Target, an LTXXQ motif family protein from Flavobacterium: MKVTKILSILVLLTLLSFGQADKRDQIKQLKSARIAAALNLTAAESQKFWPLYLNSEEREYEIRHNKIRPINNKLEEKGGIDALSQKEALTNLILLETAEEEIFNLHKKLINDLKPVIGPKKILKLRKAEDDFNKLLLSKYKGKKD

Starting design, a 91-residue minibinder: MSDYYTIDDLFDDDDDEDYEDFQEILAAVAQVDPEDIVQAITSLLKAADELADTDPETALELLAMAAFLLTVGITFDNPEILEKVLKELNQ

Predicted complex (target, then binder):
Amino acid sequence: MKVTKILSILVLLTLLSFGQADKRDQIKQLKSARIAAALNLTAAESQKFWPLYLNSEEREYEIRHNKIRPINNKLEEKGGIDALSQKEALTNLILLETAEEEIFNLHKKLINDLKPVIGPKKILKLRKAEDDFNKLLLSKYKGKKD
Amino acid sequence: MSDYYTIDDLFDDDDDEDYEDFQEILAAVAQVDPEDIVQAITSLLKAADELADTDPETALELLAMAAFLLTVGITFDNPEILEKVLKELNQ
């Protein structure tokens, strides 16, 4: 596809998409775009990096949304944690530990997949960029809600 | 790679104040060095072109990311980013 056609499509997609994406999707795209700017990936690195990274992020979202969030919501209900029996608390604790192990294994797999693609230095830069973005989000949102 | 404070942990669907905070987050992202933005856009566009036939879903995501970077760069003080990207892609 020619460069001029790509840029025309980008401008059109920007105009069409600006009012359509929800806030979660917009923040996800900003995080990924900021990572792209921070890592200075070559075109060859980007071609291999993004399928791995975006797939890993989607699977992590699924674990957090489908397994962890429902448990946390239950813990915030009437009475909170103190209203749980010891058996209910143990069940929820095991479910949380299992989900956290799944996320740890997902991150470990991503690091192993990325080593031959971008190397350990850029993996450290990725970790820093993710941490910096999450701290930026927390400083903007948590400070205002507290 | 991730910590307890993910995007899902921070958002409440009923909070209208998130729009004002979102604009401040956009402004903070736009403080990135313009040369890094140009390089990132160029790299994403070339990668999307290479993936278009084999992984079109990822290619579309990369195009969306490049569009966001371009929009942020133009909106927040760097209108020359489009010309610089065109120059890099034509070289």
């Amino acid at each position: 596809m020619k460069v001029t056609k790509i840029l025309s499509i980008l401008v059109l997609l920007t105009l069409l998409s600006f009012g359509q994406a929800d806030k979660r999707d917009q923040i996800k795209q900003l995080k990924s775009a900021r990572i792209a700017a921070a890592l200075n990936l070559t075109a060859a690195e980007s071609q291999k990096f993004w399928p791995l990274y975006l797939n890993s992020e989607e699977r992590e979202y699924e674990i957090r949304h489908n397994k962890i969030r429902p448990i946390n919501n239950k813990l915030e209900e009437k009475g909170g944690i103190d209203a749980l029996s010891q058996k209910e608390a143990l069940t929820n604790l095991i479910l949380l530990e299992t989900a956290e192990e799944e996320i740890f294994n997902l991150h470990k797999k991503l690091i192993n997949d990325l080593k031959p693609v971008i190397g350990p230095k850029k993996i450290l830069k990725l970790r820093k960029a993710e941490d910096d973005f999450n701290k930026l989000l927390l400083s903007k949102y948590k400070g205002k809600k507290d | 790679m991730s910590d307890y404070y993910t995007i899902d942990d921070l958002f409440d669907d009923d909070d209208d104040e998130d729009y004002e905070d979102f604009q401040e987050i956009l402004a903070a992202v736009a403080q990135v060095d313009p040369e890094d933005i140009v390089q990132a856009i160029t790299s994403l566009l070339k990668a999307a072109d290479e993936l278009a036939d084999t992984d079109p879903e990822t290619a579309l995501e990369l195009l969306a990311m490049a569009a966001f970077l371009l929009t942020v760069g133009i909106t927040f003080d760097n209108p020359e980013i489009l010309e610089k990207v065109l120059k890099e892609l034509n070289q």

The site was largely helical. In the starting model, the binder's acidic helices 1 and 2 met basic target residues, including Lys23, Arg24 and Lys144, and the hydrophobic Ile27, Leu30, Leu137 and Leu138. Helices 3 and 4 lay against the target around Ala33 and Trp50, and helix 5 covered target Val3 and Leu7.

All structures and effects were computed, and none was confirmed by experiment. Each variant was built on and compared with the reference, the best design up to that point, which was replaced only where stated.

With Y5D+D21V+I25V+L86Q, the binder was predicted to bind more tightly, and this variant became the reference. The pose shifted. Binder Asp5 hydrogen-bonded to target Asn72, whereas Tyr5 had rested on target Leu138. Val21 exchanged a salt bridge with target Lys144 for packing against Lys140. Position 25 moved from target Leu137 and Lys140 to Leu30, Phe133 and Leu136, a nonpolar cluster plausibly suited to valine. Gln86 lost the contact with target Leu7. No single substitution could be credited.

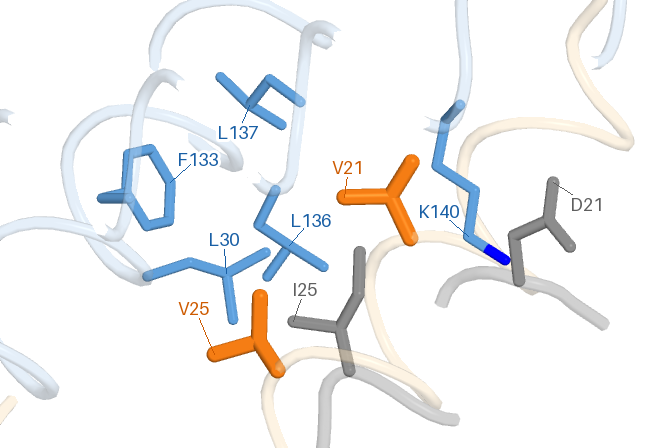
I25V and D21V with target Leu30, Phe133, Leu136, Leu137 and Lys140, showing old side chains in gray, new ones in orange and target residues in blue. Each close-up shows one of several predicted models, with close polar atoms joined by dashes; the text goes by what most predictions agree on, which may be fewer bonds.

What T6E+V25I+D36T+Q39N did to predicted binding was essentially nothing. Binder Glu6 kept target Leu138 but lost Tyr141, and Ile25 kept target Leu30 and Phe133 but lost Leu136. The shorter Asn39 gave up a hydrogen bond to the backbone of target Leu41, while position 36 remained peripheral.

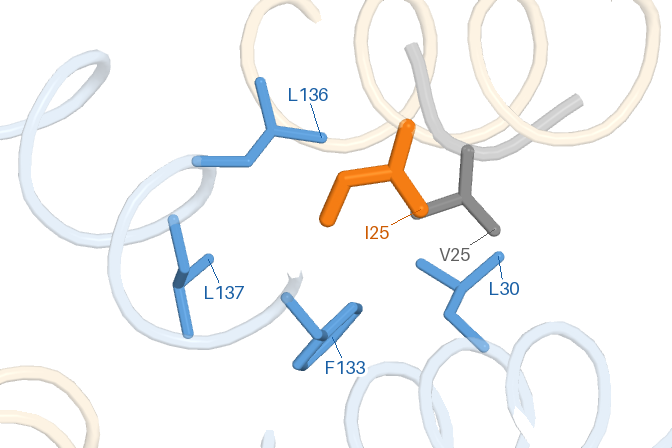
V25I with target Leu30, Phe133, Leu136 and Leu137.

Relative to the reference, T58Y+A67Y+E83V weakened the modelled association. Binder Tyr58 touched target Pro51 and Leu54, where threonine had touched Trp50 and Pro51. Tyr67 leaned on target Leu10 and Thr14, and position 83 had no stable partner. The rings may have been too bulky for these sites.

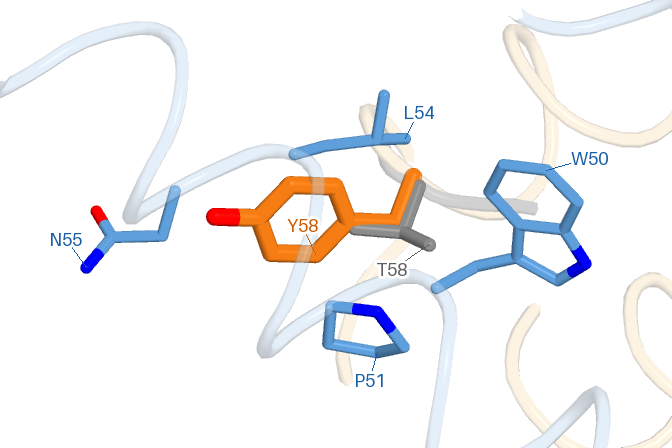
T58Y beside target Trp50, Pro51, Leu54 and Asn55.

The I7V+E17W+D55W+M65Y variant showed about the same computed binding. Binder Val7 lost isoleucine's contacts with target Asn134, Leu137 and Leu138. Trp17 left target Lys144 for Lys23 and Ile27, Tyr65 added a hydrogen bond to target Ser32, and Trp55 found no lasting contact. Gains and losses may have cancelled.

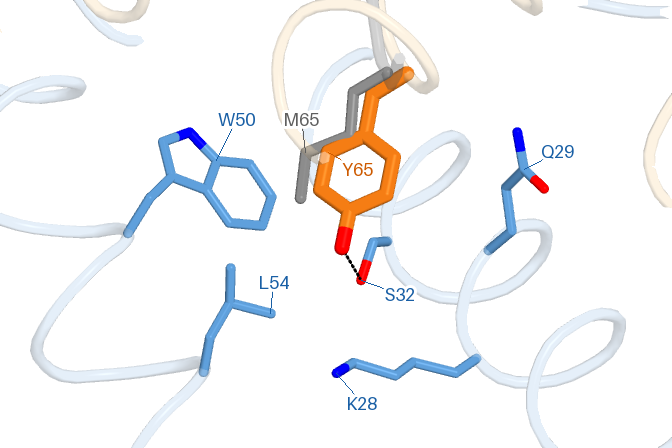
M65Y among target Lys28, Gln29, Ser32, Trp50 and Leu54.

The binder was changed by F22N+F68Y+L69K, and severe impairment of predicted binding followed. The variant could not be placed reliably, so its contacts were unknown. In the reference, binder Phe22 had covered target Phe18 and Leu30, Phe68 had covered target Leu30 and Ala33, and Leu69 had shared that alanine. Burying polar or charged groups on this hydrophobic patch was probably costly.

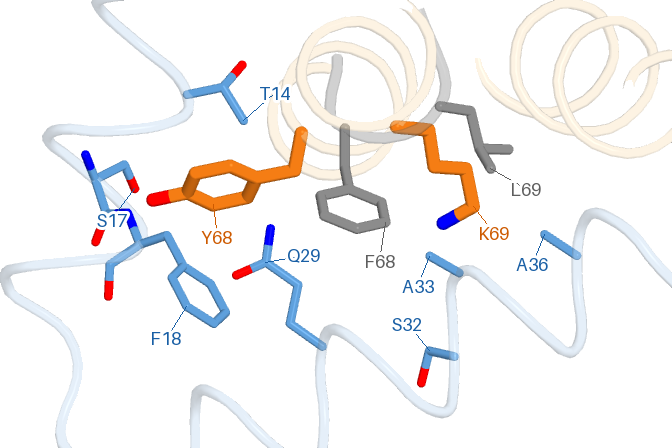
F68Y and L69K overlaid on the reference pose, near target Phe18, Gln29, Ser32, Ala33 and Ala36.

The affinity of the D5S+V21M+A40F+K46W variant was estimated to be far below that of the reference. Again, no dependable binding mode emerged. Binder Asp5, Val21 and Lys46 had contacted target Asn72, Lys140 and Ala43, respectively, and Ala40 had grazed target Ala36 and Ala37. Crowding by the three enlarged side chains was one possible cause.

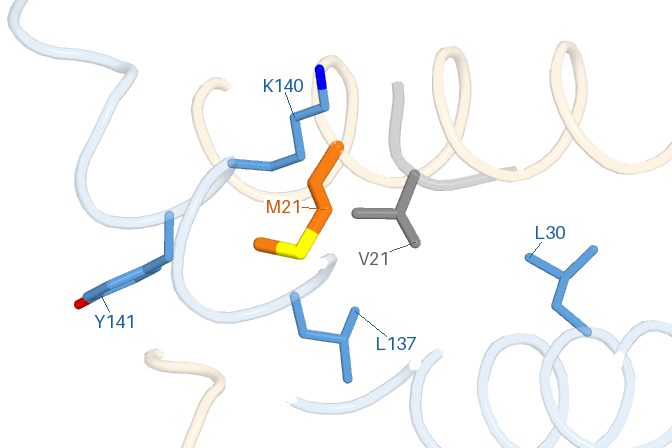
V21M with target Leu30, Leu137, Lys140 and Tyr141.

With D8Y+F11Y+M65I, the binder was expected to hold the target more tightly, and all three substitutions were carried forward. Binder Asp8 had only brushed target Arg69, whereas Tyr8 lay against target Glu60, Tyr61 and Arg64. Tyr11 kept target Ile27, added Arg24 and Tyr61, and formed a main-chain hydrogen bond with that arginine. Ile65 added target Ala33 to Ser32 and Trp50. Nearby, binder Asp12 gained hydrogen bonds to target Tyr61 and His65. Tyrosine, a broad ring with a polar tip, plausibly suited this partly aromatic, partly charged surface.

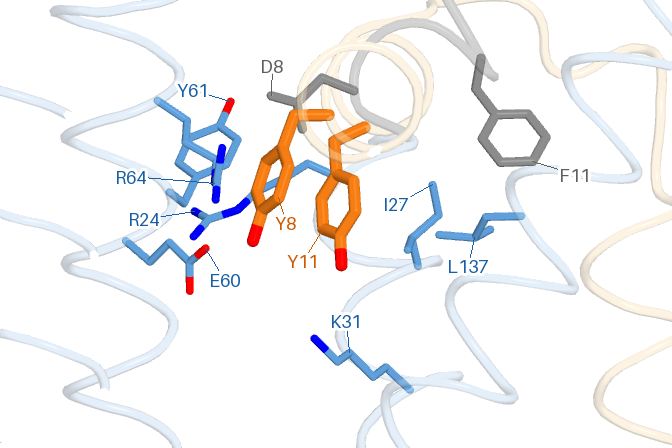
F11Y and D8Y with target Arg24, Ile27, Glu60, Tyr61 and Arg64.

The effect of D18F+Q23E+Q39N on modelled binding was negligible. Binder Phe18 spread over target Lys23, Gln26, Ile27 and Leu30, while Glu23 stayed out of the interface. Asn39 lost glutamine's hydrogen bonds to target Asn40 and Leu41, which, with losses elsewhere, may have offset the new packing.

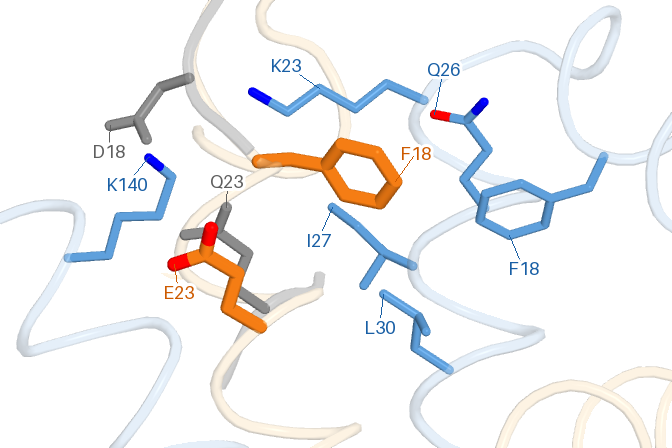
D18F and Q23E with target Lys23, Gln26, Ile27, Leu30 and Lys140.

Compared with the reference, D36S+S43T+T58Y+E61L weakened the predicted association. Binder Thr43 lacked serine's hydrogen bonds to target Ser46 and the Leu41 backbone, and Leu61 could not keep the salt bridge to target Lys28. Tyr58 again left target Trp50, and Ser36 stayed marginal. Any of these losses could have contributed.

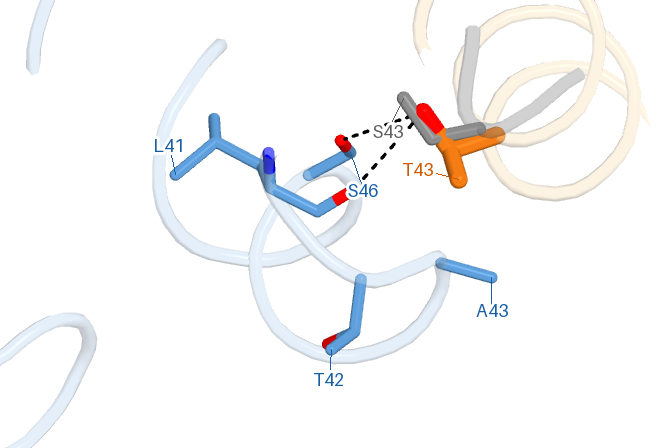
S43T beside target Leu41, Thr42, Ala43 and Ser46.

The Y4L+V21K+E50D+T58A variant showed poorer computed binding. Binder Lys21 lost valine's packing against target Leu137 and Lys140, perhaps through charge repulsion. The shortened Asp50 and Ala58 scarcely reached target Gln47 and Pro51, respectively, although Leu4 retained target Arg64. Both larger and smaller replacements for Thr58 had now lost target Trp50.

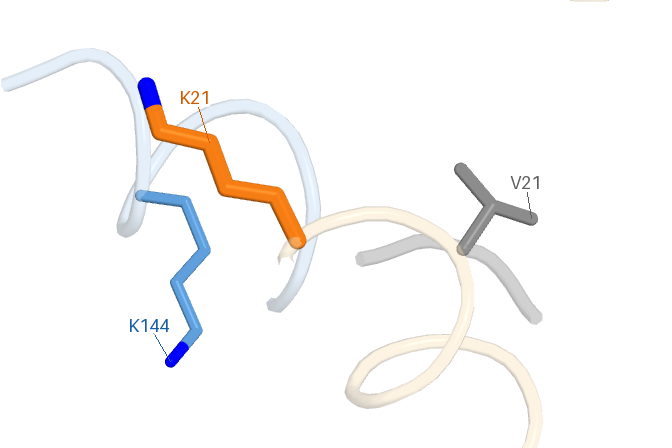
V21K near target Lys144.

The binder was altered by Y8E+Y11F+V25I+I65M, which impaired predicted binding. Binder Glu8 made only glancing contacts, Phe11 lost target Arg24 and Tyr61, and Met65 lost target Ala33. Ile25 traded target Phe133 for Leu136 and Leu137, and the hydrogen bonds from binder Asp12 disappeared. Because V25I had been tolerated in an earlier combination, the result pointed to Tyr8, Tyr11 and Ile65 as a useful group.

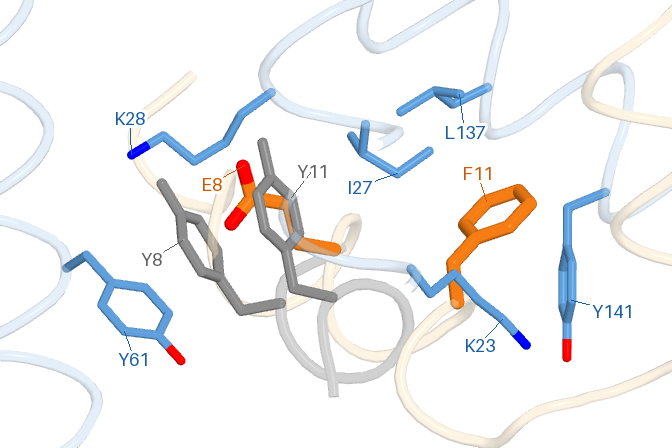
Y11F and Y8E with target Lys23, Ile27, Tyr61 and Leu137.

For Y11L+V25A+V85K, the estimated affinity was lower than that of the reference. Binder Leu11 still touched target Ile27 and Tyr61 but lost both packing and hydrogen bonding with Arg24. Ala25 reached target Leu30 but no longer Phe133, and Lys85 made no persistent contact. The smaller side chains at 11 and 25 probably underfilled their sites.

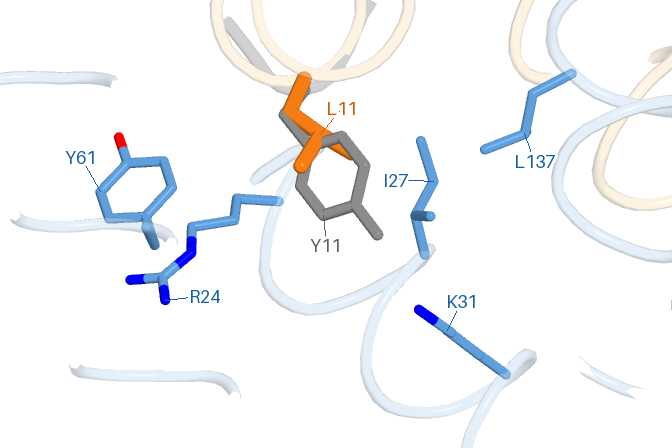
Y11L among target Arg24, Ile27, Lys31, Tyr61 and Leu137.

With Y8L+L44Y+L51F, the binder was predicted to bind far more loosely. Binder Leu8 slid from target Glu60 and Arg64 toward His65 and Arg69. Tyr44 left target Trp50 for Ala36 and Ser46, and Phe51 lost target Gln47 and Pro51. The binder as a whole repositioned, possibly because aromatic rings did not fit where the two leucines had sat.

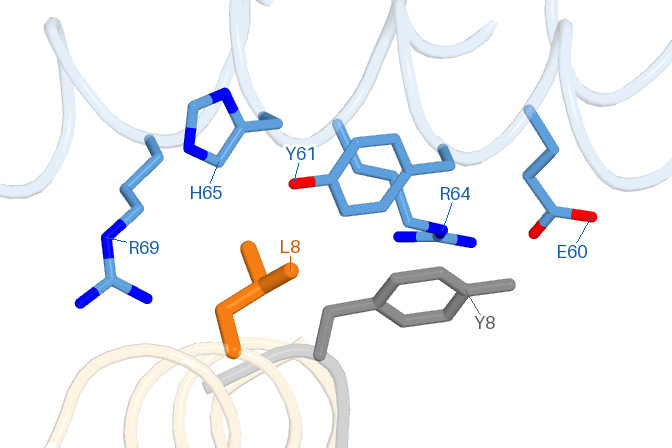
Y8L with target Glu60, Tyr61, Arg64, His65 and Arg69.

What Y4W+D18F+A28D+A64G did to modelled binding was improve it greatly, and this variant became the reference. Binder Asp28 formed a salt bridge with target Arg34, which alanine had merely touched, and also met target Leu136. Phe18 replaced a scarcely engaged aspartate and covered target Lys23, Gln26 and Ile27. Trp4 stayed on target Arg64, and Gly64 kept the backbone hydrogen bond to target Gln29. Elsewhere, binder Asp5 gained a salt bridge and a hydrogen bond with target Arg69. D18F had also appeared in a neutral variant, so any benefit from it apparently depended on the accompanying substitutions.

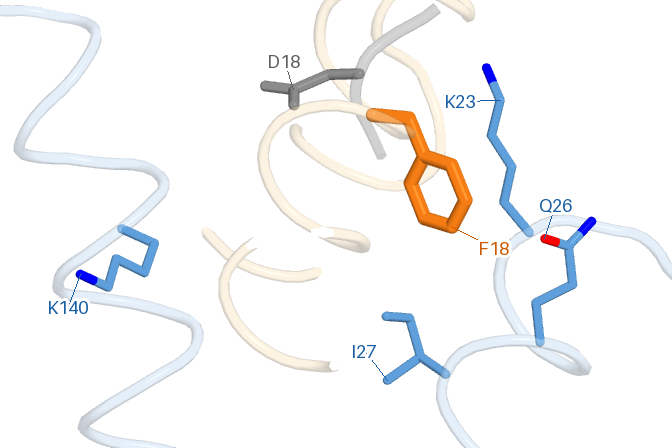
D18F with target Lys23, Gln26, Ile27 and Lys140.

Relative to this reference, D13W+F22H+E24K+L44M weakened the computed association. Charge reversal at binder position 24 removed salt bridges to target Lys140 and Lys144. His22 retained target Leu30 but lost the target's Phe18, Gln26 and Ile27. Trp13 gave up a hydrogen bond to target Tyr141, while Met44 kept target Trp50 and added Ala36. Lost charge pairing and hydrophobic coverage were both plausible causes.

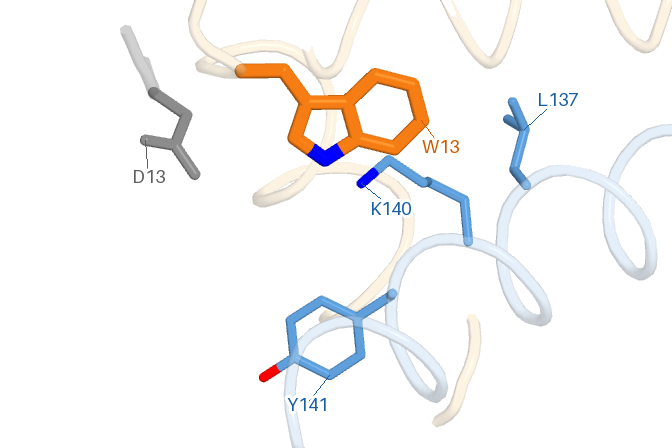
D13W near target Leu137, Lys140 and Tyr141.

The L26K+V32I+Q39N variant showed essentially unchanged predicted binding. Binder Lys26 largely withdrew from target Leu30, and Ile32 kept target Ala37 but not Arg34. Asn39 hydrogen-bonded to target Asn40 in place of the Leu41 backbone. These positions appeared fairly tolerant.

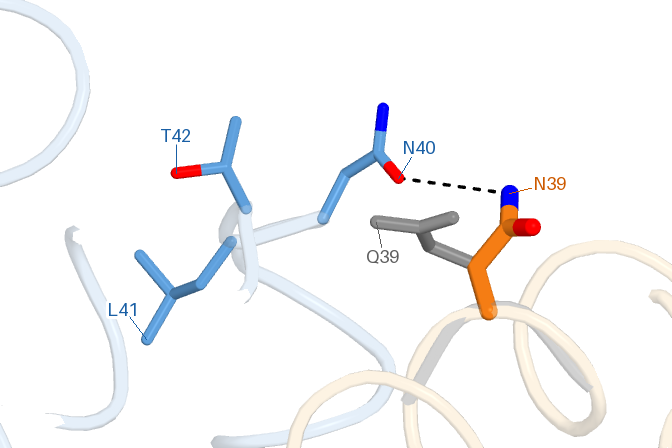
Q39N beside target Asn40, Leu41 and Thr42.

The binder was changed by E17L+E24D+L26K, and the expected consequence was impaired binding. Binder Asp24 kept the salt bridge to target Lys140 but not to Lys144, Leu17 settled against that same Lys140, and Lys26 lost target Leu30. Since L26K had been tolerated before, aspartate's shorter reach was a reasonable suspect. However, both variants at position 24 also lost the bonds between binder Asp5 and target Arg69, which the local contacts did not explain.

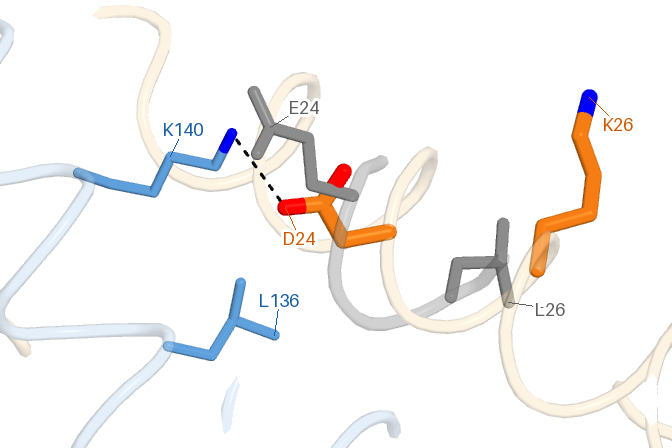
E24D and L26K with target Leu136 and Lys140.

The best design overall carried Y4W+Y5D+D8Y+F11Y+D18F+D21V+I25V+A28D+A64G+M65I+L86Q. Its interface was modelled with confidence, and its predicted binding was far better than that of the starting design.

Final design: MSDWDTIYDLYDDDDDEFYEVFQEVLADVAQVDPEDIVQAITSLLKAADELADTDPETALELLGIAAFLLTVGITFDNPEILEKVQKELNQ

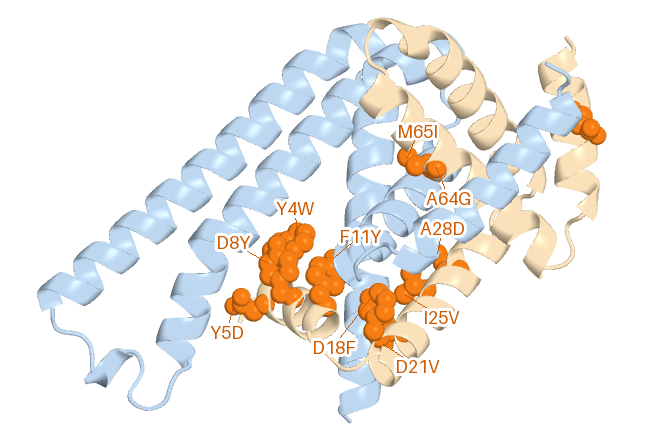
The final complex, with the target in pale blue, the binder in pale orange and side chains that differ from the start as orange spheres.

Although substitutions were only assessed in groups, the predictions favored a hydrophobic center bordered by acidic residues. At the center, binder Phe22, Val25, Ile65, Phe68 and Leu69 covered the target around Leu30 and Ala33. Aromatic residues were favored at binder positions 8, 11 and, in combination, 18, facing target Tyr61, Arg64, Arg24 and Ile27, as was a compact valine at 21. At the border, binder Asp5, Glu24, Asp28 and Glu61 paired with target Arg69, Lys140/Lys144, Arg34 and Lys28, respectively. Along the target stretch from Leu41 to Pro51, the models preferred the binder's hydrogen-bonding Ser43 and moderately sized Leu44, Leu51 and Thr58.

The predictions disfavored combinations that made binder positions 22, 68 and 69 more polar, put aromatic bulk at 40, 44, 46, 51, 58 or 67, placed lysine at 21 or 24, or trimmed the side chains at 8, 11, 24, 25 or 58. Additional contacts alone did not reliably improve predicted binding, particularly when existing packing or charge pairs were given up.